Designing a minibinder against the antitoxin MqsA

The target is MqsA, the antitoxin of a bacterial toxin–antitoxin pair.

Target sequence: MGKQWNGQKCPACFQGTLEQGTQQAQFEYRGRVLEYKQEGAWCTVCREGIMTGKEAAASESLLDDFVARVDKQEAFNLARIRKKLGLTQKEAAMIAGGGHNAFSRYERGEAKPVAAVVNLFRLLDRHPELLKELKKRKAA

Starting binder, 91 residues: NEEDDGLYFLFADPKNSLKFLLFILENVKELKDEKQKKFIEKFVEDAQKYLKRQYKRQIRRQSSPEEKEKIYKKYEKAEKVFEEIKKELKK

Backbone model:
Amino acid sequence: MGKQWNGQKCPACFQGTLEQGTQQAQFEYRGRVLEYKQEGAWCTVCREGIMTGKEAAASESLLDDFVARVDKQEAFNLARIRKKLGLTQKEAAMIAGGGHNAFSRYERGEAKPVAAVVNLFRLLDRHPELLKELKKRKAA
Amino acid sequence: NEEDDGLYFLFADPKNSLKFLLFILENVKELKDEKQKKFIEKFVEDAQKYLKRQYKRQIRRQSSPEEKEKIYKKYEKAEKVFEEIKKELKK
């Protein structure tokens, strides 16, 4: 009696039986991977799964915490790279093509830069000399 | 002896949601068992609520309007499949 899927016929394939347990899962966000175990009822044949509300909420919280940590690390890393390059936040925004306040917001976690901006600054971190190329293009 | 259908959730990985829904739709077309139809109907309703929550979370995680639009379009496709499944279950 209760909210158990265990023993039910799989609603996706109609061939297997759902069995309560954990399954290894992966979540990728901005190039980082979190491996975790998902509790649920898993089909013995097609391997798809169903979760209760509690099981879904637990994994959602875990993934949201992971996303927040990745976003915070990206914000800190953008600030580190900018300072290493000797750029003000305004200068960095001009290089990335954003508004004048964009990097202030990125570094405080109030906005998320698109992947192109993140990748550009990661390249500049490894190849600081390329900054001159970007400034030449801007001045032309 | 209490009936407790609970909340039913389909998707551990939202990227696979449309494939899974299309698979359900294919199987529901051949389904004859009324007890199974009732079970699937409840499951589909709960899955639709869950999927909507996951799409909102995916959209929140994106910074590009273009990427957000791609997610909205995926959700629209999934909504059409949910409606077709419900339609088939009523036959």

The site includes a target strand around M51, a loop from P11 to F14, and a helix bearing E60 and D64. Every structure and binding effect described here is inferred by computation, and none has been observed. Each design edits the template, meaning the best binder so far, and is compared with it. Edits always name binder residues.

What does L7K+L10E+S63E do to the starting binder?

Prediction: It binds more weakly, with no reliable pose. In the binder's strand, L7 and L10 only graze the target, near M51 and I50 respectively. Loop residue S63 hydrogen-bonds to the target's R30 and the backbone of P113. Charges may be unwelcome beside that nonpolar strand, but the edits cannot be separated.

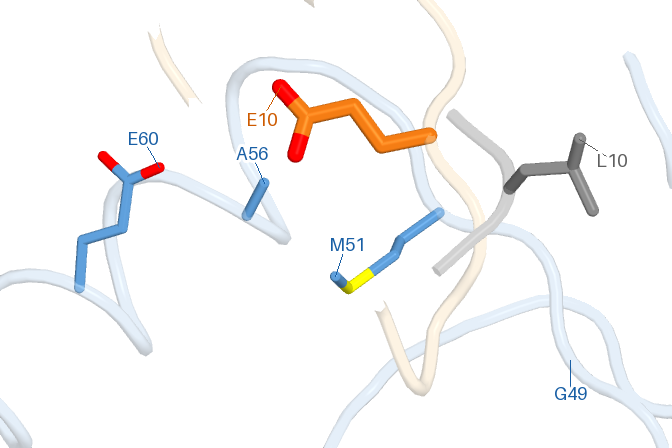
L10E near target G49, M51, A56 and E60, with the old side chain gray, the new one orange and target residues blue. Throughout, dashed lines are the polar contacts of just the one model drawn; the description keeps to bonds found in a majority of the models.

How does R53M, in the binder's second helix, fare?

Prediction: The modelled interface deteriorates. R53 forms a salt bridge with the target's E60, and the variant cannot be placed with confidence. Methionine is long but uncharged, so this lone edit suggests that the charge pairing matters.

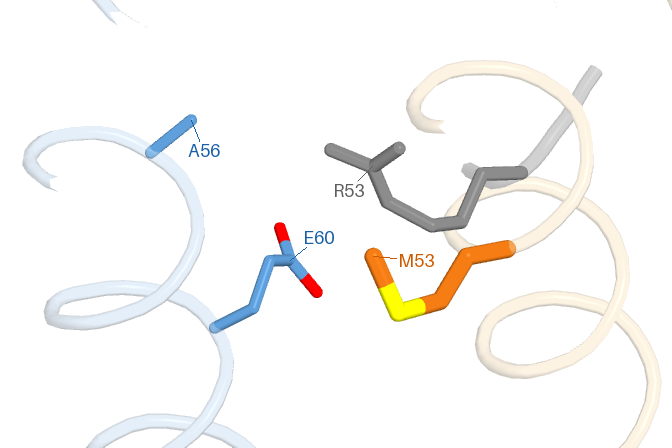
R53M beside target A56 and E60.

What follows from Y8T+Q54P?

Prediction: A loss, with no dependable pose. The binder's Y8 brushes target M51 from the strand, while Q54 hydrogen-bonds to target E60 from the second helix. Proline cannot supply that bond and tends to disrupt helices, a plausible cause, although Y8T may contribute.

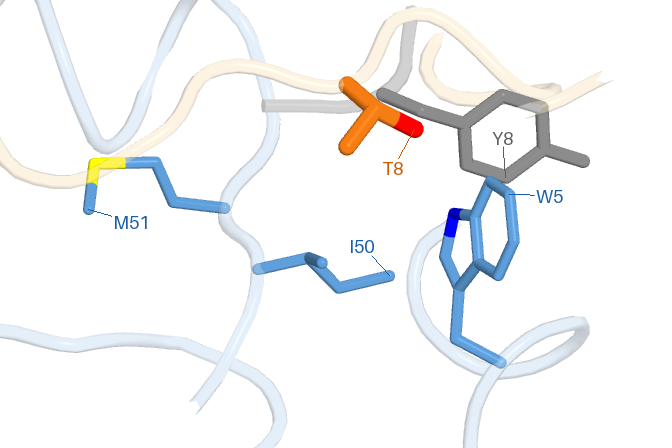
Y8T near target W5, I50 and M51.

What happens with I24D+Q54K+S63G?

Prediction: The design binds much more weakly, and its placement is uncertain. I24, in the binder's first helix, lies at the edge of target P11 and A12, where aspartate would put a charge by nonpolar groups. Q54K alters a hydrogen-bond partner of target E60, and S63G removes the side chain by target R30 and K112. Any of these could be responsible.

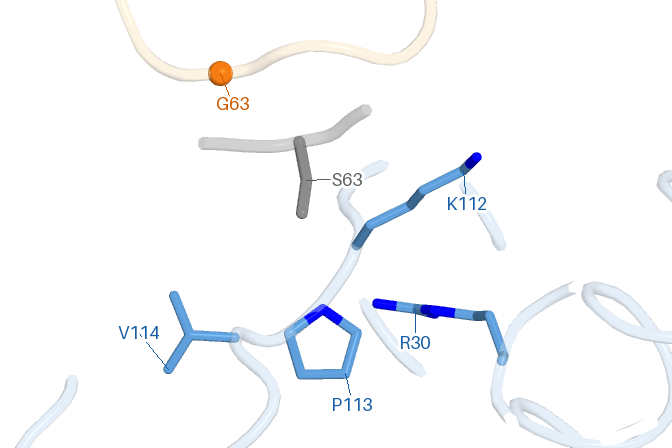
S63G with target R30, K112, P113 and V114.

Where does E2H+G6T+R53A lead?

Prediction: To a loss, with no trustworthy pose. In the binder's opening loop, E2 scarcely reaches target M1 and G6 has no stable contact. Alanine cannot keep R53's salt bridge to target E60, so the result agrees with R53M without isolating the cause.

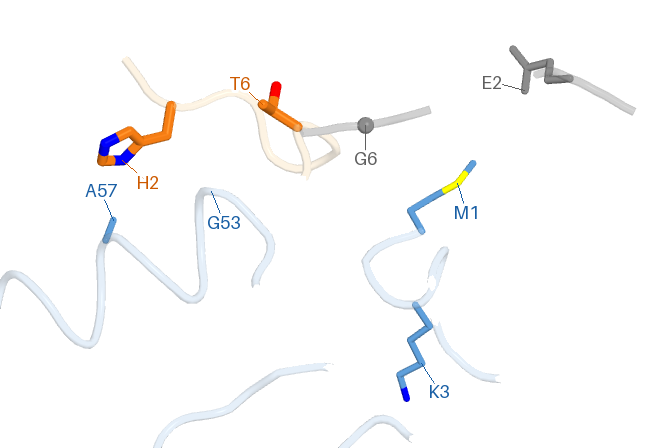
G6T and E2H near target M1, K3, G53 and A57.

What does Y8I do on its own?

Prediction: Binding is essentially unchanged. Isoleucine, well suited to strands, packs against target M51, which tyrosine only brushed. The binder's R57 also trades a backbone hydrogen bond to target E60 for a salt bridge. These new contacts bring no clear benefit, and the starting binder remains the template.

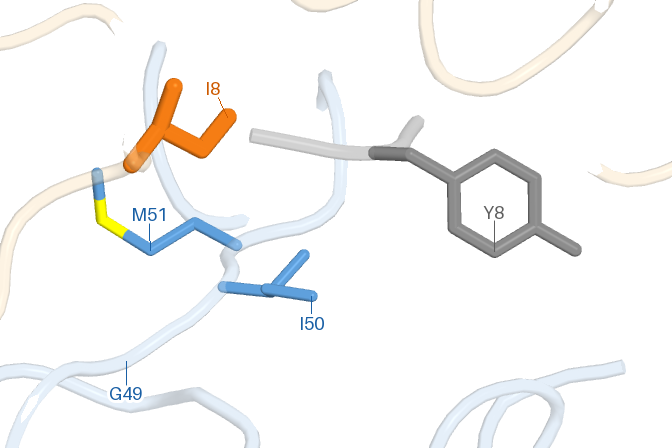
Y8I beside target G49, I50 and M51.

How does L10I+S63A compare?

Prediction: It binds more tightly and becomes the template. L10 only skimmed target G49 and I50, whereas I10 packs against M51 and forms a backbone hydrogen bond with it. Isoleucine's branched side chain may favor this strand pairing. A63 gives up serine's hydrogen bonds but rests against target K112 and V114, so those bonds appear dispensable. Neither edit can claim the gain alone.

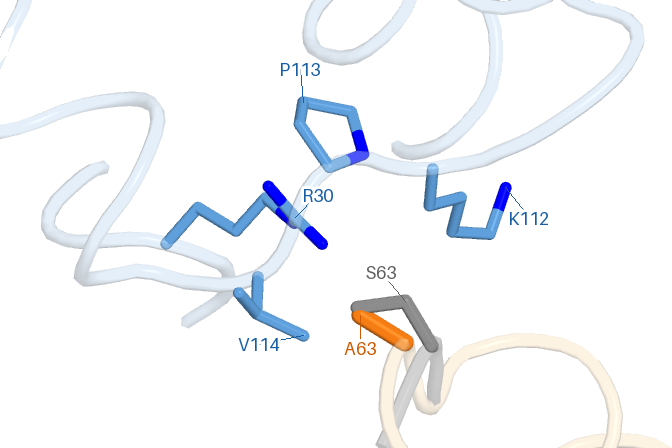
S63A among target R30, K112, P113 and V114.

What is the effect of F39L+Q62L?

Prediction: A large loss, leaving no convincing pose. In this template, the binder's F39 in the second helix has no persistent target contact, and loop residue Q62 only grazes target K112. The contacts do not explain the result.

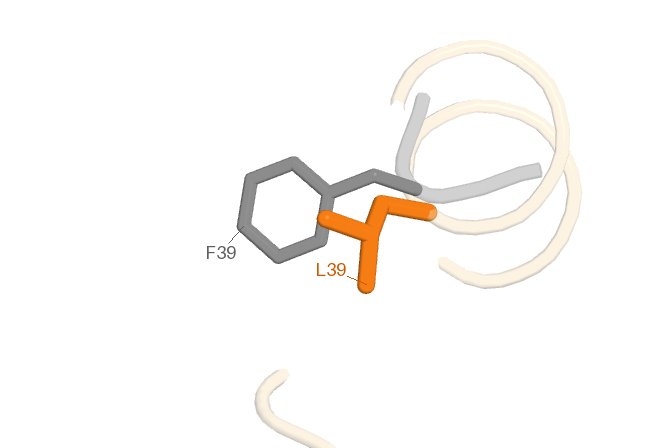
F39L, with no target residue close enough to draw.

What comes of F23M+I24M+I40L, spread over the first two helices?

Prediction: The modelled interface improves, and this becomes the template. None of the old side chains holds a steady target contact. In a shifted pose, M23 meets target C13, M24 meets P11 and A12, and L40 meets P11 and F14. The binder's N27 gains hydrogen bonds to this loop's backbone, while its F11 and N16 lose contact with target E48. Flexible nonpolar side chains may together fit the loop better.

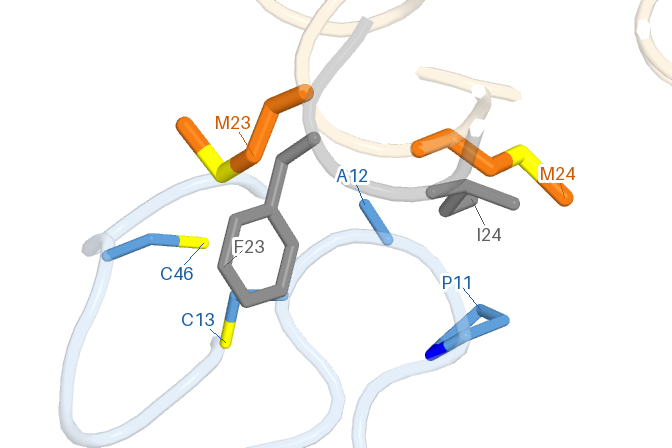
F23M and I24M by target P11, A12, C13 and C46.

What about F43L, in the second helix?

Prediction: No appreciable change, so the template stays. Leucine packs against target P11 and I50 just as phenylalanine does, suggesting that an aromatic ring is optional here. Elsewhere the binder gains contact with target F27 and loses some with F14.

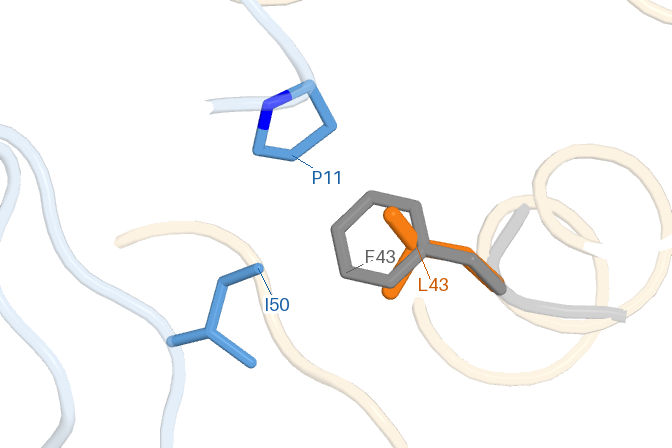
F43L with target P11 and I50.

How does the strand edit F9M turn out?

Prediction: Binding stays about level, and the edit is not kept. The binder's F9 lightly touches target G49 and M51, while methionine settles against I50. Either bulky nonpolar side chain seems acceptable.

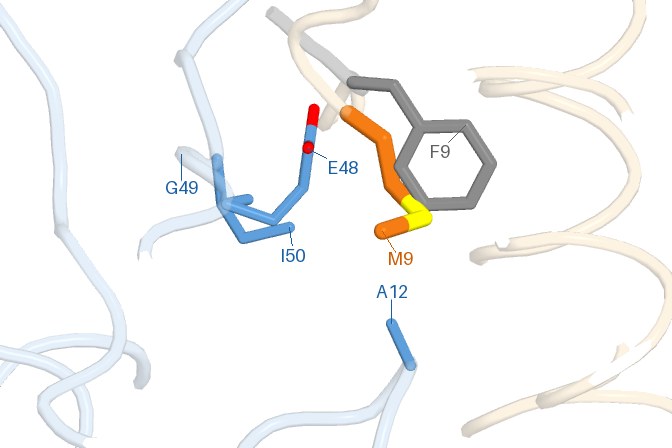
F9M near target A12, E48, G49 and I50.

What does F20S+K74E change?

Prediction: Little overall, and the template stands. In the binder's first helix, F20 lies against target E48, and serine replaces that packing with a hydrogen bond, perhaps an even trade. Position 74, in the third helix, has no lasting target contact with either charge.

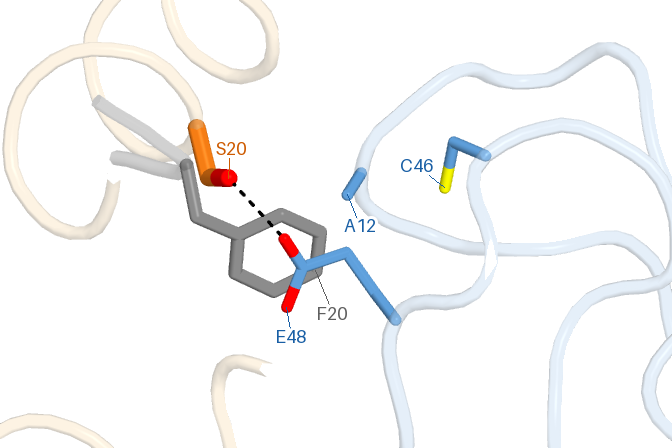
F20S beside target A12, C46 and E48.

How does the binder respond to L7M+Y8F?

Prediction: It binds about as before, so neither edit is retained. M7 just reaches target I50 and M51, where L7 had no steady contact. F8, like Y8, only skims the target strand around M51. Both swaps are conservative, and tyrosine's hydroxyl seems unnecessary.

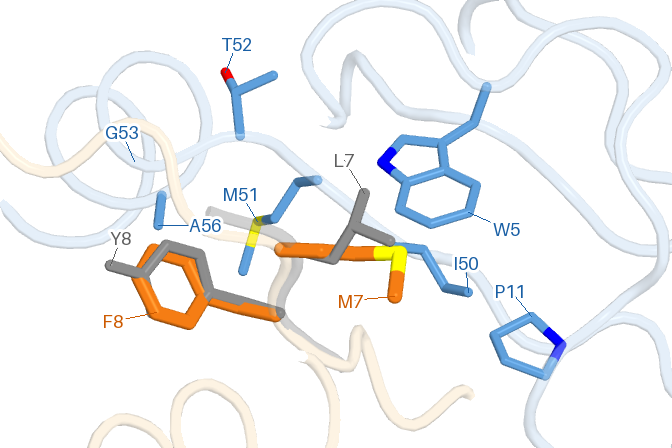
Y8F and L7M near target W5, I50, M51, T52 and G53.

What results from L7V+R53H+R61E?

Prediction: The modelled interface deteriorates sharply. V7 gains packing against target W5 and I50, but H53 loses arginine's salt bridge to target E60. At the end of the second helix, R61 packed against target Y29 and V67 and paired with D64, whereas glutamate merely brushes Y29. The binder's Q54 also loses its bond to E60. Lost positive charge opposite an acidic helix is the likely cause, though the edits are not separated.

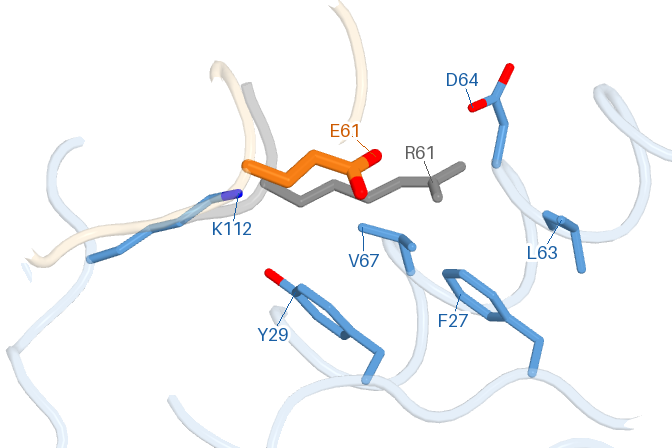
R61E with target F27, Y29, D64 and V67.

What does L7N do by itself?

Prediction: A gain, making this the template. L7 has no steady contact, and asparagine only grazes target M51, T52 and G53, but the pose shifts. The binder's Y8 now packs against target W5, and its F9 meets T52 and forms a backbone hydrogen bond with M51, while its N27 loses a bond to target C13. The benefit probably comes indirectly, through how the strand sits.

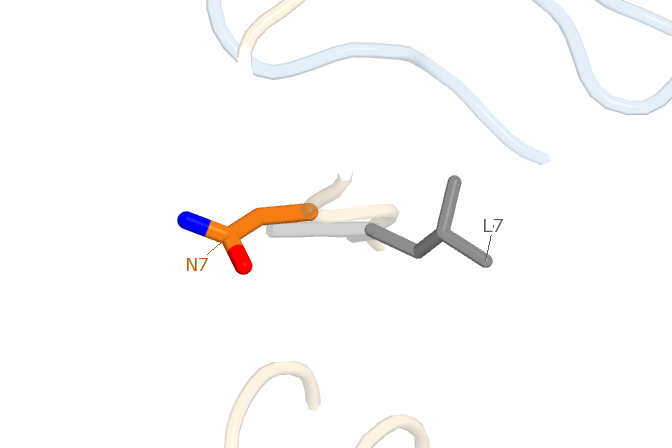
L7N, with no target residue close enough to draw.

How does D4E+F9S+R60Q fare?

Prediction: It binds more weakly. Serine at position 9 hydrogen-bonds to target W5, but F9's backbone bond to M51 and packing against T52 and G53 disappear. The binder's F11 also leaves target W42. Positions 4 and 60 have at most glancing contacts before and after, so disturbed strand pairing is a reasonable, unproven explanation.

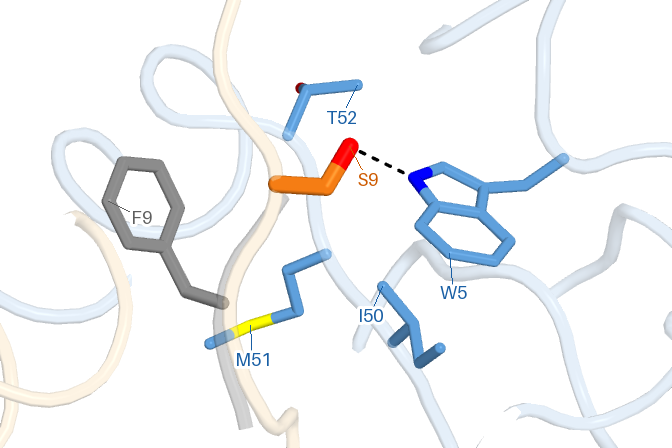
F9S near target W5, I50, M51 and T52.

What happens with F11P+F39L+F43L?

Prediction: The design binds more tightly and becomes the template, despite smaller side chains. Just past the binder's strand, F11 packed against target Q38, W42 and G49 through M51, while proline only brushes E48. L39 loosens its contact with target W5, and L43 keeps W5 and P11 but loses I50.

The pose shifts. The binder's G6 gains a backbone hydrogen bond with target G53, and its N7 bonds to and packs against W5, while its F9 gives up the bond to M51. The strand may find a better alignment, but no single edit earns the credit. F43L alone was neutral and F39L was part of a large loss, so context appears to matter.

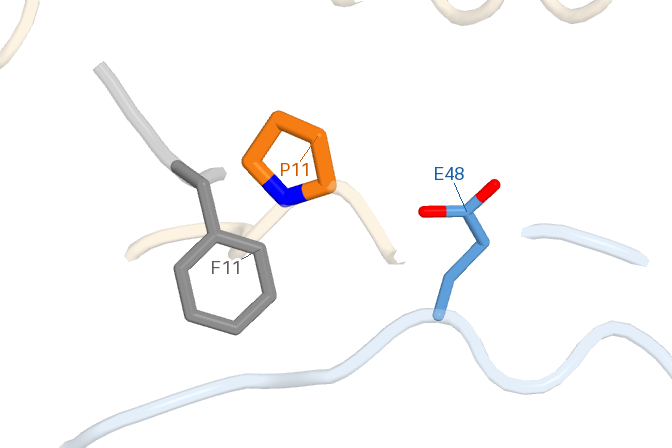
F11P beside target E48.

What is the outcome of S17V+Q36W+Q54M?

Prediction: A loss, and the template stays. Position 17, in the first helix, has no steady target contact either way. W36, in the second, keeps glutamine's contact with target F14 and adds K9. However, M54 cannot make Q54's hydrogen bond to target E60, and the binder's strand loses packing against target A12 and I50. These losses may outweigh the added packing.

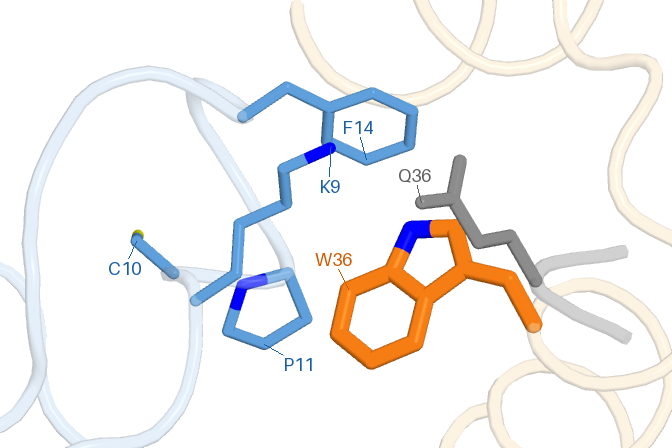
Q36W with target K9, C10, P11 and F14.

The best design overall carries L7N+L10I+F11P+F23M+I24M+F39L+I40L+F43L+S63A. It is predicted to bind much more tightly than the starting binder, with a confidently modelled interface.

Final sequence: NEEDDGNYFIPADPKNSLKFLLMMLENVKELKDEKQKKLLEKLVEDAQKYLKRQYKRQIRRQASPEEKEKIYKKYEKAEKVFEEIKKELKK

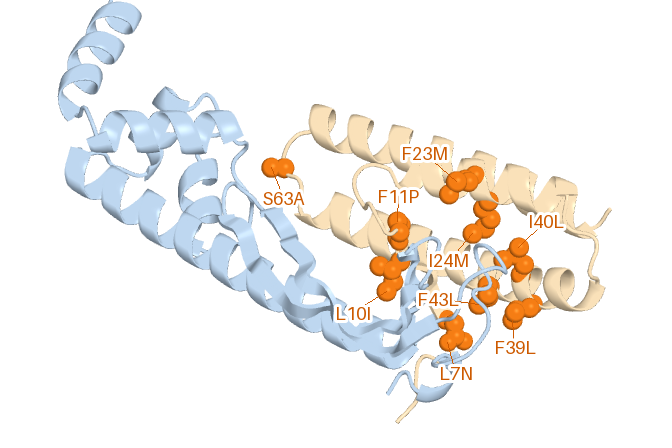
The final complex, with the target pale blue, the binder pale orange and side chains that differ from the start as orange spheres.

The predictions favor a binder that pairs with the target's strand. The binder's G6, Y8 and I10 form backbone hydrogen bonds with target G53, M51 and G49 respectively. Nonpolar side chains at positions 8 to 10 cover the nearby surface, including target I50, M51 and W42, while a polar asparagine at 7 meets target Q4 and W5.

Around the target's W5 and its P11 to F14 loop, the models favor nonpolar packing from binder positions 20, 31, 40 and 43. Leucine suffices at 43, and serine is tolerated at 20. Opposite the acidic helix they favor arginines at 53, 57 and 61 to pair with target E60 and D64, and glutamine at 54 to hydrogen-bond to E60. A small alanine at 63 fits against target K112 and V114.

The predictions argue most directly against removing R53's charge. Evidence from combined edits also cautions against replacing Q54, reversing the charge at 61, or putting charges into the strand or at position 24. Added contacts alone do not ensure a predicted gain.